# Tuning a minibinder against an OsmC-like protein

The starting design was an 89-residue helical minibinder, and its target was an OsmC-like protein, or possibly one domain of it.

Target: MTETNTLSTEAFADLEAIEATVAAVTEQRELGKVTFSMLSESAGGLTAKTVTGPLTQAGTADESRRGKFTLHSDEPVSLLGTDTAVSPAEYILKGLAACYIATLASLAAGRNIPLKHVALTLDFDVDLSGFLGIDNSVRKGAQQITVDVRIDSPGTSREDLEDLIVALEATSPIRDTLANPVPVITRLG

Starting design: MSERERRRARYLARLRELLQEFDRQVRERAPELGGLLEEQRQAFEEGRMARVAALALRIIIQVAAKAPLGNLRQVFREVMRATGRVYRT

Co-folded model of the target and the binder:
């Protein structure tokens, strides 16, 4: 089957498959229980090498994802890295951007809003005075994360696009994770 | 018979074909899942599309844990799409 904005069947959200998934998880809630896993190891200096681990869903681990994808991290030179890979802050932005693109595609499909192109500019504002221990009144994490969304949607009103952004912010699981307290538990193995 | 009813009948016929292919490929990879496939066929015949979808997802999770999916991945996606079409009608 070929659609106007989907030269492949996977270019944008598949509304019917999404509805079937909603029905499936409604019927059996365990199917919605998902754990993503990664293994990260130091790789010299400030660098790390990270691979995907298994995907666990409904209590069953899919080991085929273990080691399937590899990511590298470093820091810019001004932050005492070697500038050879994406920084931790940029990985946070990457996760948010990827989530926004996928979520926006799903929401737009459900609202019959055509998406010709979407571009995001993301900023992670941090004051290192807190992290470095120079000023205890400054938090160690980001002061602010900002996402500027540009949507090319011919024939769609600005009001409908603004409503789409409101829905995006209410729906994105990564935004929810960043904007609200989540327990982060560190254990020494 | 209304146009809506004719469309639903076409969607059901397609879903039946996809479920037969899904059954075949699942048994090829994980024959022990035959009971779940039988439950899925019964749910389809009874018009319980939410259960058809739930069983498809449950089955694919279990097959993925035991064997490479290969072409079954695409068949699963088609089952979910077709099930959703029937579900909405």
């Amino acid at each position: 089957m070929t659609e106007t904005n989907t030269l492949s069947t996977e270019a944008f959200a598949d509304l019917e498959a999404i509805e079937a998934t909603v029905a499936a998880v409604t019927e059996q809630r365990e199917l919605g229980k998902v754990t993503f896993s990664m293994l990260s190891e130091s790789a010299g200096g400030l660098t790390a090498k990270t691979v995907t681990g298994p995907l666990t869903q409904a209590g069953t681990a899919d080991e085929s994802r273990r080691g399937k994808f590899t990511l590298h991290s470093d820091e810019p030179v001004s932050l005492l890295g070697t500038d050879t890979a994406v920084s931790p802050a940029e990985y946070i932005l990457k996760g948010l951007a990827a989530c926004y693109i996928a979520t926006l595609a799903s929401l737009a499909a459900g609202r019959n809003i055509p998406l010709k192109h979407v571009a995001l500019t993301l900023d992670f504002d941090v004051d290192l005075s807190g992290f470095l221990g120079i000023d205890n009144s400054v938090r160690k994490g980001a002061q602010q994360i900002t996402v500027d969304v540009r949507i090319d949607s011919p024939g769609t009103s600005r009001e409908d696009l603004e409503d789409l952004i409101v829905a995006l912010e209410a729906t994105s699981p990564i935004r929810d994770t960043l904007a609200n307290p989540v327990p982060v538990i560190t254990r020494l193995g | 018979m209304s146009e809506r009813e004719r469309r639903r009948a076409r969607y059901l016929a397609r879903l039946r074909e996809l479920l037969q292919e899904f059954d075949r490929q699942v048994r090829e990879r994980a024959p022990e899942l035959g009971g779940l496939l039988e439950e899925q066929r019964q749910a389809f015949e009874e018009g319980r599309m939410a259960r058809v979808a739930a069983l498809a997802l449950r089955i694919i999770i279990q097959v993925a844990a035991k064997a490479p999916l290969g072409n079954l991945r695409q068949v699963f996606r088609e089952v979910m799409r077709a099930t959703g079409r029937v579900y909405r009608t």

The binder met the target with its third and fourth helices. On helix 3, Ala50, Ala53 and Ala54 lay against the target's Ala20, Ala23, Ala24 and Glu27, and Arg51 formed a salt bridge with that glutamate. Farther along, Leu57 touched target Leu31, and Ile61 rested on target Gln57 and Thr60. On helix 4, Met80 covered the target's Ala17, Ala20 and Thr21, Tyr87 met its Ala23, and Arg81, Arg85 and Arg88 faced its acidic Asp14, Glu16 and Glu19.

All structures and binding effects here, however believable, were computed and not measured. Each round changed the binder and was compared with the best design so far.

1. Methionine in place of Ala54, histidine in place of Arg58 and threonine in place of Ala65 reduced predicted binding. Ala54 had sat against the target's Ala24 and Glu27, while the other two only grazed the target. The variant could not be placed reliably, so its contacts were unknown. Crowding at position 54 was one possible cause, and the changes were dropped.

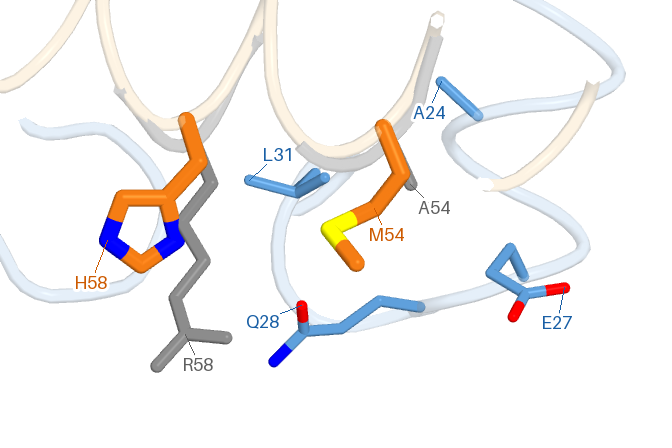
Met54 and His58 are shown near the target's Ala24, Glu27, Gln28 and Leu31, with old side chains gray, new ones orange and target residues blue. Dashes in these pictures mark polar contacts in a single prediction; the description keeps to bonds found in a majority of the models.

2. With asparagine in place of Ala53 and lysine in place of Met80, predicted binding was greatly reduced. The original residues had covered a largely nonpolar patch around target Ala20. No dependable pose emerged, but burying an amide or a charge without a polar partner is usually costly. Neither change was kept.

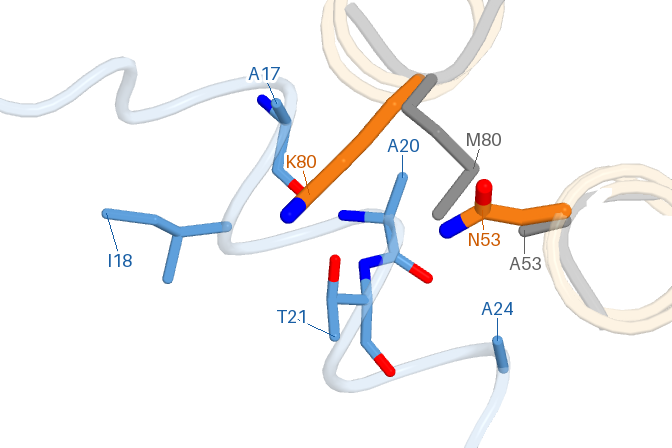
Asn53 and Lys80 are shown near target Ala17, Ala20, Thr21 and Ala24, with the variant laid onto the earlier design's pose.

3. Lysine in place of Ala50 left predicted binding essentially unchanged. The longer side chain kept the contact with target Ala23 and also reached target Glu27, but the binder's Arg51 lost its salt bridge to that glutamate. Gain and loss may have cancelled, and alanine stayed.

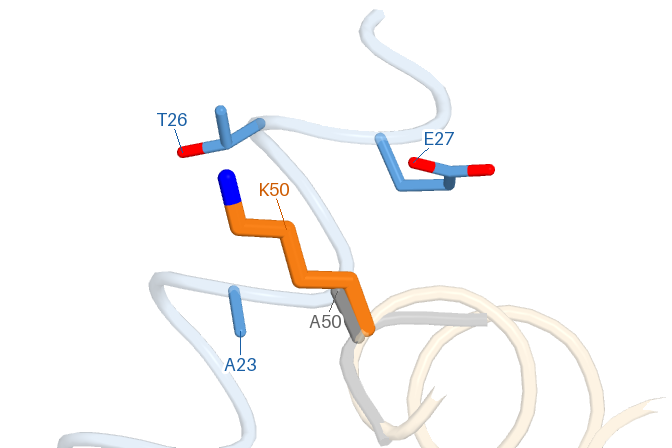
Lys50 is shown beside the target's Ala23, Thr26 and Glu27.

4. Histidine in place of Ile61 reduced predicted binding. Isoleucine had rested on the target's Gln57 and Thr60, whereas the variant's position was uncertain. A flat, polar ring probably suited this strand surface less well than a branched hydrocarbon, and Ile61 was retained.

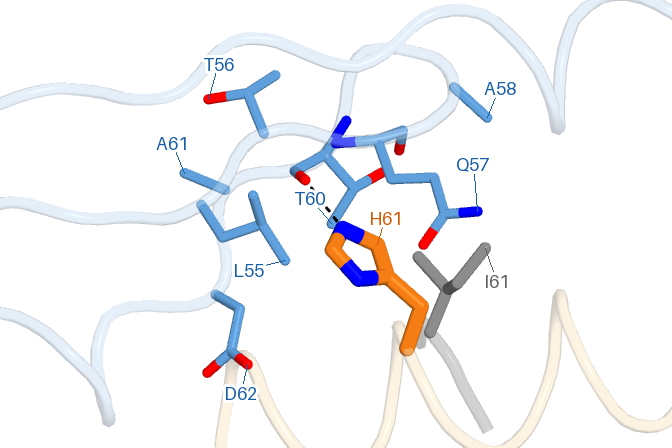
His61 is shown with target residues including Gln57, Thr60 and Asp62.

5. Tyrosine in place of Phe76 and valine in place of Thr83 improved predicted binding. Position 76 made no lasting target contact with either ring. Thr83 had only brushed target Ala20, but valine settled against it, and the binder's Arg58 gained contact with target Leu31. Exchanging a hydroxyl for a methyl plausibly suited the alanine surface, although the two changes were not tested separately. Both were carried forward.

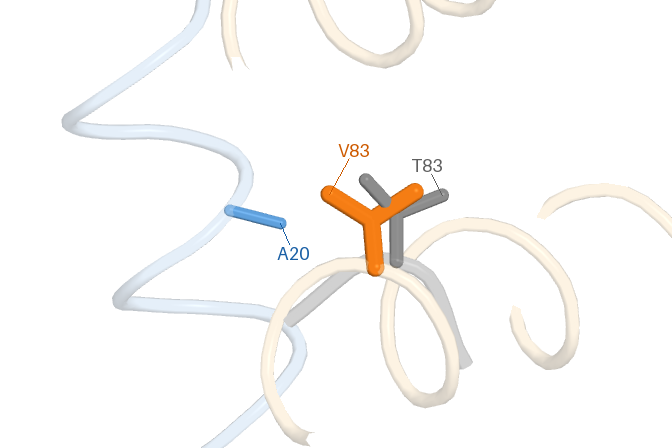
Val83 is shown next to target Ala20.

6. Valine in place of Ile61, arginine in place of Tyr87 and leucine in place of Arg88 left predicted binding about the same. Valine kept isoleucine's partners. Arg87 still touched target Ala23 and bridged to target Glu19, replacing the salt bridge lost from position 88, where leucine now lay against target Glu16 and Glu19. The binder's Arg85 also paired with Glu16. This looked like a reshuffling of similar interactions, and it was not adopted.

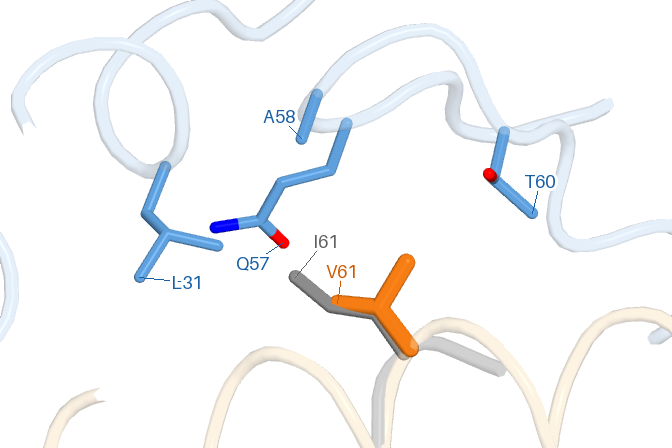
Val61 is shown with the target's Leu31, Gln57, Ala58 and Thr60.

7. Tryptophan in place of Ala54 and isoleucine in place of Arg58 sharply reduced predicted binding. Alanine had fitted against target Ala24 and Glu27, and arginine against target Leu31, but the variant had no trustworthy pose. As in round 1, a large residue at 54 may have held the helices apart, though position 58 changed both times too. The pair was discarded.

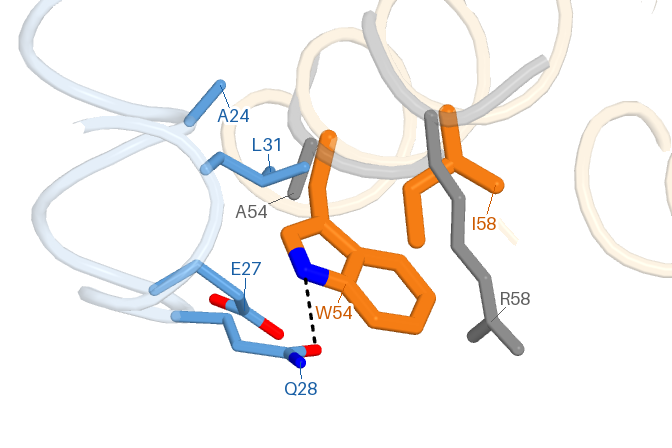
Trp54 and Ile58 are shown near target Ala24, Glu27, Gln28 and Leu31.

8. After histidine went in place of Tyr11, lysine in place of Arg77 and alanine in place of Gly84, predicted binding was effectively unchanged. Position 11 made no sustained contact either way. Ala84 leaned on target Glu16, which glycine had only skimmed, while Lys77 lost arginine's salt bridge to target Asp14. Elsewhere, the binder's Arg58 gained polar partners and its Ala53 slipped off target Ala20. The effects may have balanced, and none of the changes was kept.

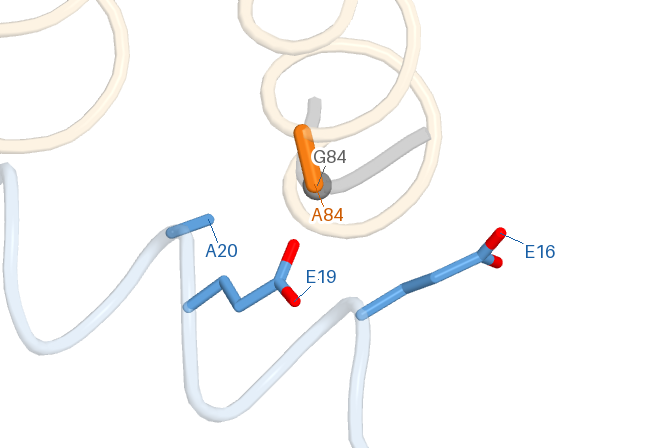
Ala84 is shown with the target's Glu16, Glu19 and Ala20.

9. Serine in place of Arg51, glutamate in place of Leu57 and glutamine in place of Arg88 reduced predicted binding severely. The arginines had met target Glu27 and Glu19, and the leucine had touched target Leu31. The new arrangement could not be modelled with confidence. Removing two positive charges and putting an acid at a nonpolar contact could each have hurt on this acidic target, and all three changes were abandoned.

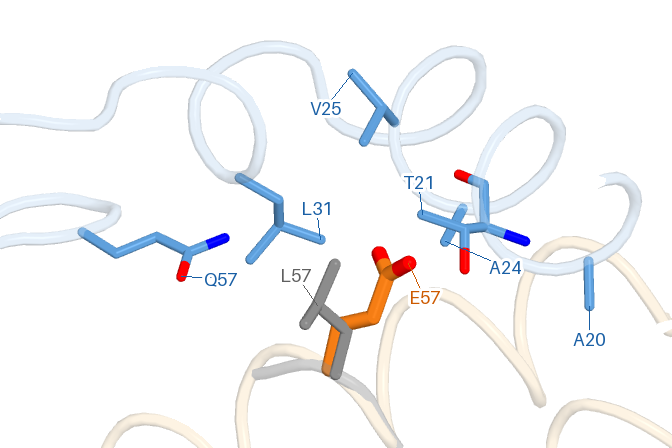
Glu57 is shown near target Ala24, Val25, Leu31 and Gln57, with the variant laid onto the earlier design's pose.

10. With phenylalanine in place of Ala53, leucine in place of Met80 and tyrosine in place of Gly84, predicted binding was much reduced. All three original residues had bordered target Ala20. No reliable pose was found, but two aromatic rings probably needed more room than the closely fitting helices allowed. The best design so far stood.

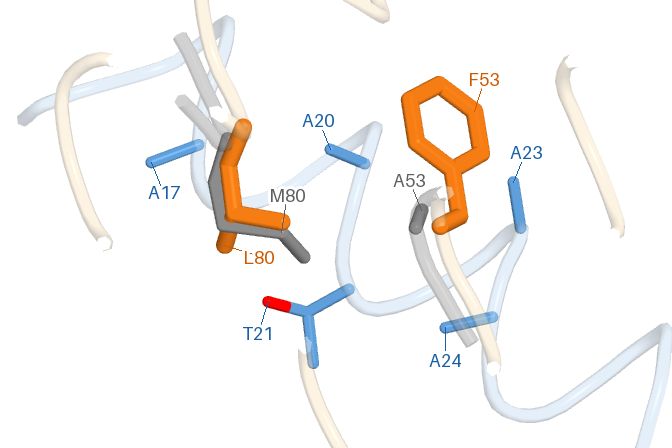
Phe53 and Leu80 are shown near target Ala17, Ala20, Thr21, Ala23 and Ala24.

11. Isoleucine in place of Met80, asparagine in place of Arg81 and isoleucine in place of Val83 reduced predicted binding. Ile80 kept target Ala17 and Ala20 but lost methionine's reach to Thr21. Asn81 hydrogen-bonded to the backbone of target Ala17, which arginine had only grazed. Ile83 still touched target Ala20, but the binder's Ala53 no longer did. A poorer fit around that alanine may have outweighed the new bond, and the changes were set aside.

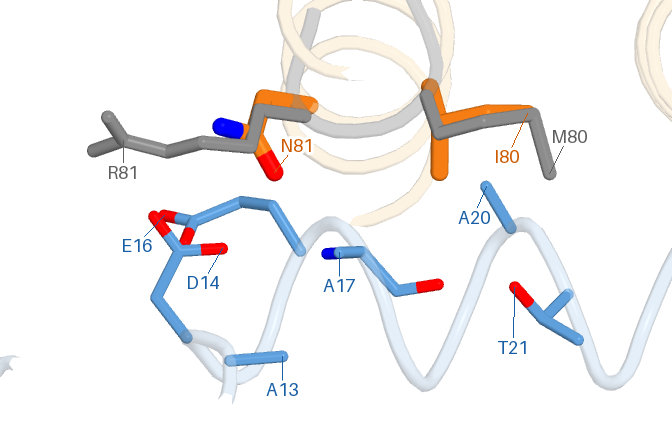
Ile80 and Asn81 are shown with target residues including Asp14, Ala17, Ala20 and Thr21.

12. Asparagine in place of Arg81 and lysine in place of Arg85 made no appreciable difference to predicted binding. Asn81 traded arginine's faint contacts for a hydrogen bond to target Asp14, and Lys85 stayed against target Glu16. This tolerance suggested that the isoleucines had been the likelier problem in round 11. Both arginines remained.

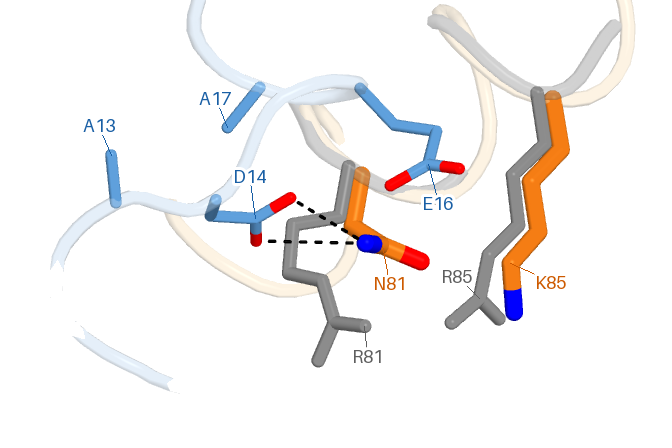
Asn81 and Lys85 are shown near the target's Ala13, Asp14, Glu16 and Ala17.

13. With glutamate in place of Arg58, arginine in place of Gln74 and alanine in place of Gly84, predicted binding was improved. Glu58 kept the contact with target Leu31 and added a hydrogen bond to target Gln28, while position 74 had no persistent partner before or after. Ala84 again met target Glu16. The binder's Arg51 also bonded to Gln28 and its Arg85 bridged to Glu16, although its Tyr87 lost target Ala23. The polar gains may have helped, but no single change could be credited. All three were carried forward.

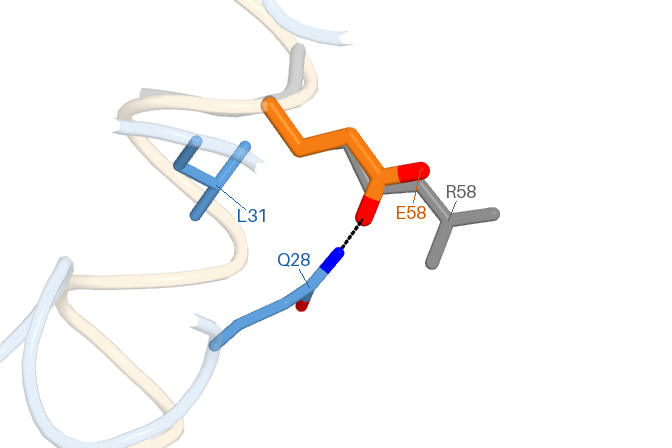
Glu58 is shown with target Gln28 and Leu31.

14. Methionine in place of Gln40, arginine in place of Glu46 and methionine in place of Tyr87 improved predicted binding. Positions 40 and 46, on helix 2, had no steady hold on the target in either form. Met87 recovered the contact with target Ala23, perhaps because a flexible nonpolar chain fitted more easily than a ring. The charge reversal at 46 might also have favored the acidic surface from a distance. The three were kept together.

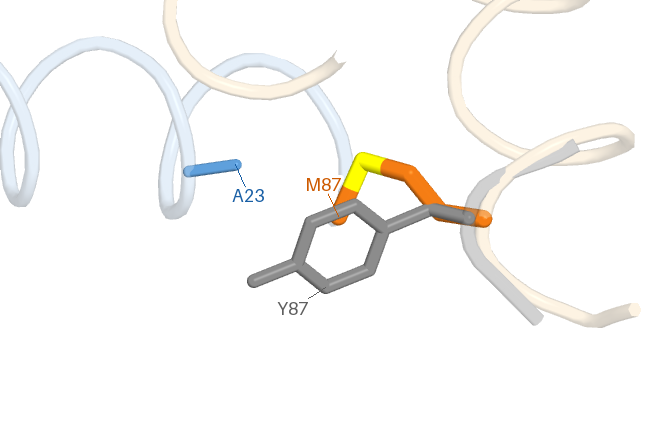
Met87 is shown beside target Ala23.

15. Threonine in place of Leu55 improved predicted binding. Neither side chain made lasting contact with the target, so direct contacts did not explain the result. The binder's Arg48 and Arg51 gained salt bridges to target Glu27, while its Leu57 lost target Ala24 and its Glu58 lost the bond to target Gln28. A small shift of helix 3 may have been responsible, and the change was kept.

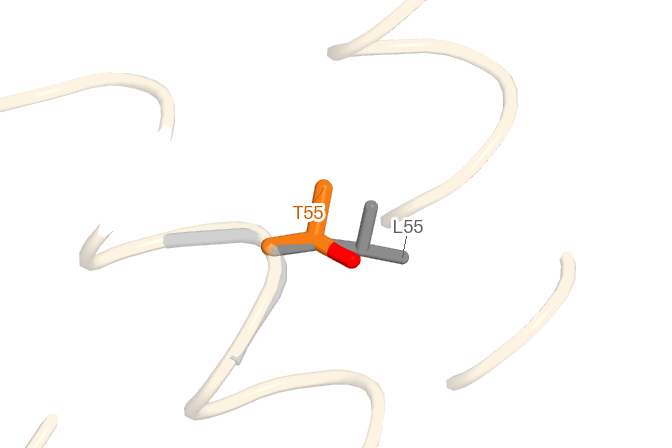
The close-up shows Thr55, with no target residue near enough to be drawn.

The best design overall combined the changes from rounds 5, 13, 14 and 15. Its interface was modelled with confidence, and its predicted binding was greatly improved over the start.

Final design: MSERERRRARYLARLRELLQEFDRQVRERAPELGGLLEEMRQAFERGRMARVAATALEIIIQVAAKAPLGNLRRVYREVMRAVARVMRT

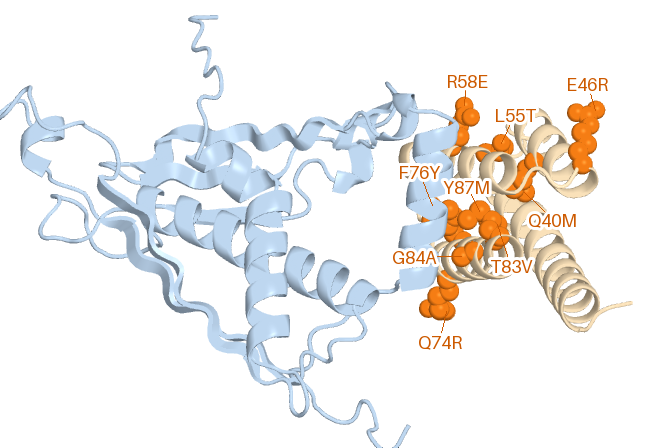
The final complex is shown with the target pale blue, the binder pale orange and the side chains that differ from the start as orange spheres.

Against this target, the predictions favored a close nonpolar fit bordered by positive charge. The target's Ala20, Ala23 and Ala24 were best covered by small binder residues at 53 and 54, with Met80, Val83 and Met87 alongside and alanine at 84 reaching target Glu16 and Glu19. Leucine at 57 suited target Leu31, and a branched nonpolar residue at 61 suited target Gln57 and Thr60. Around the rim, binder arginines at 48 and 51 paired with target Glu27, those at 77 and 81 with Asp14, and those at 85 and 88 with Glu16 and Glu19, though some could be exchanged without a predicted loss.

The predictions disfavored histidine at binder position 61. On the less direct evidence of combined changes, they also argued against bulk at 53, 54 or 84, polar or charged residues at 53, 57 or 80, replacing Met80 with a branched side chain, and removing several rim arginines at once.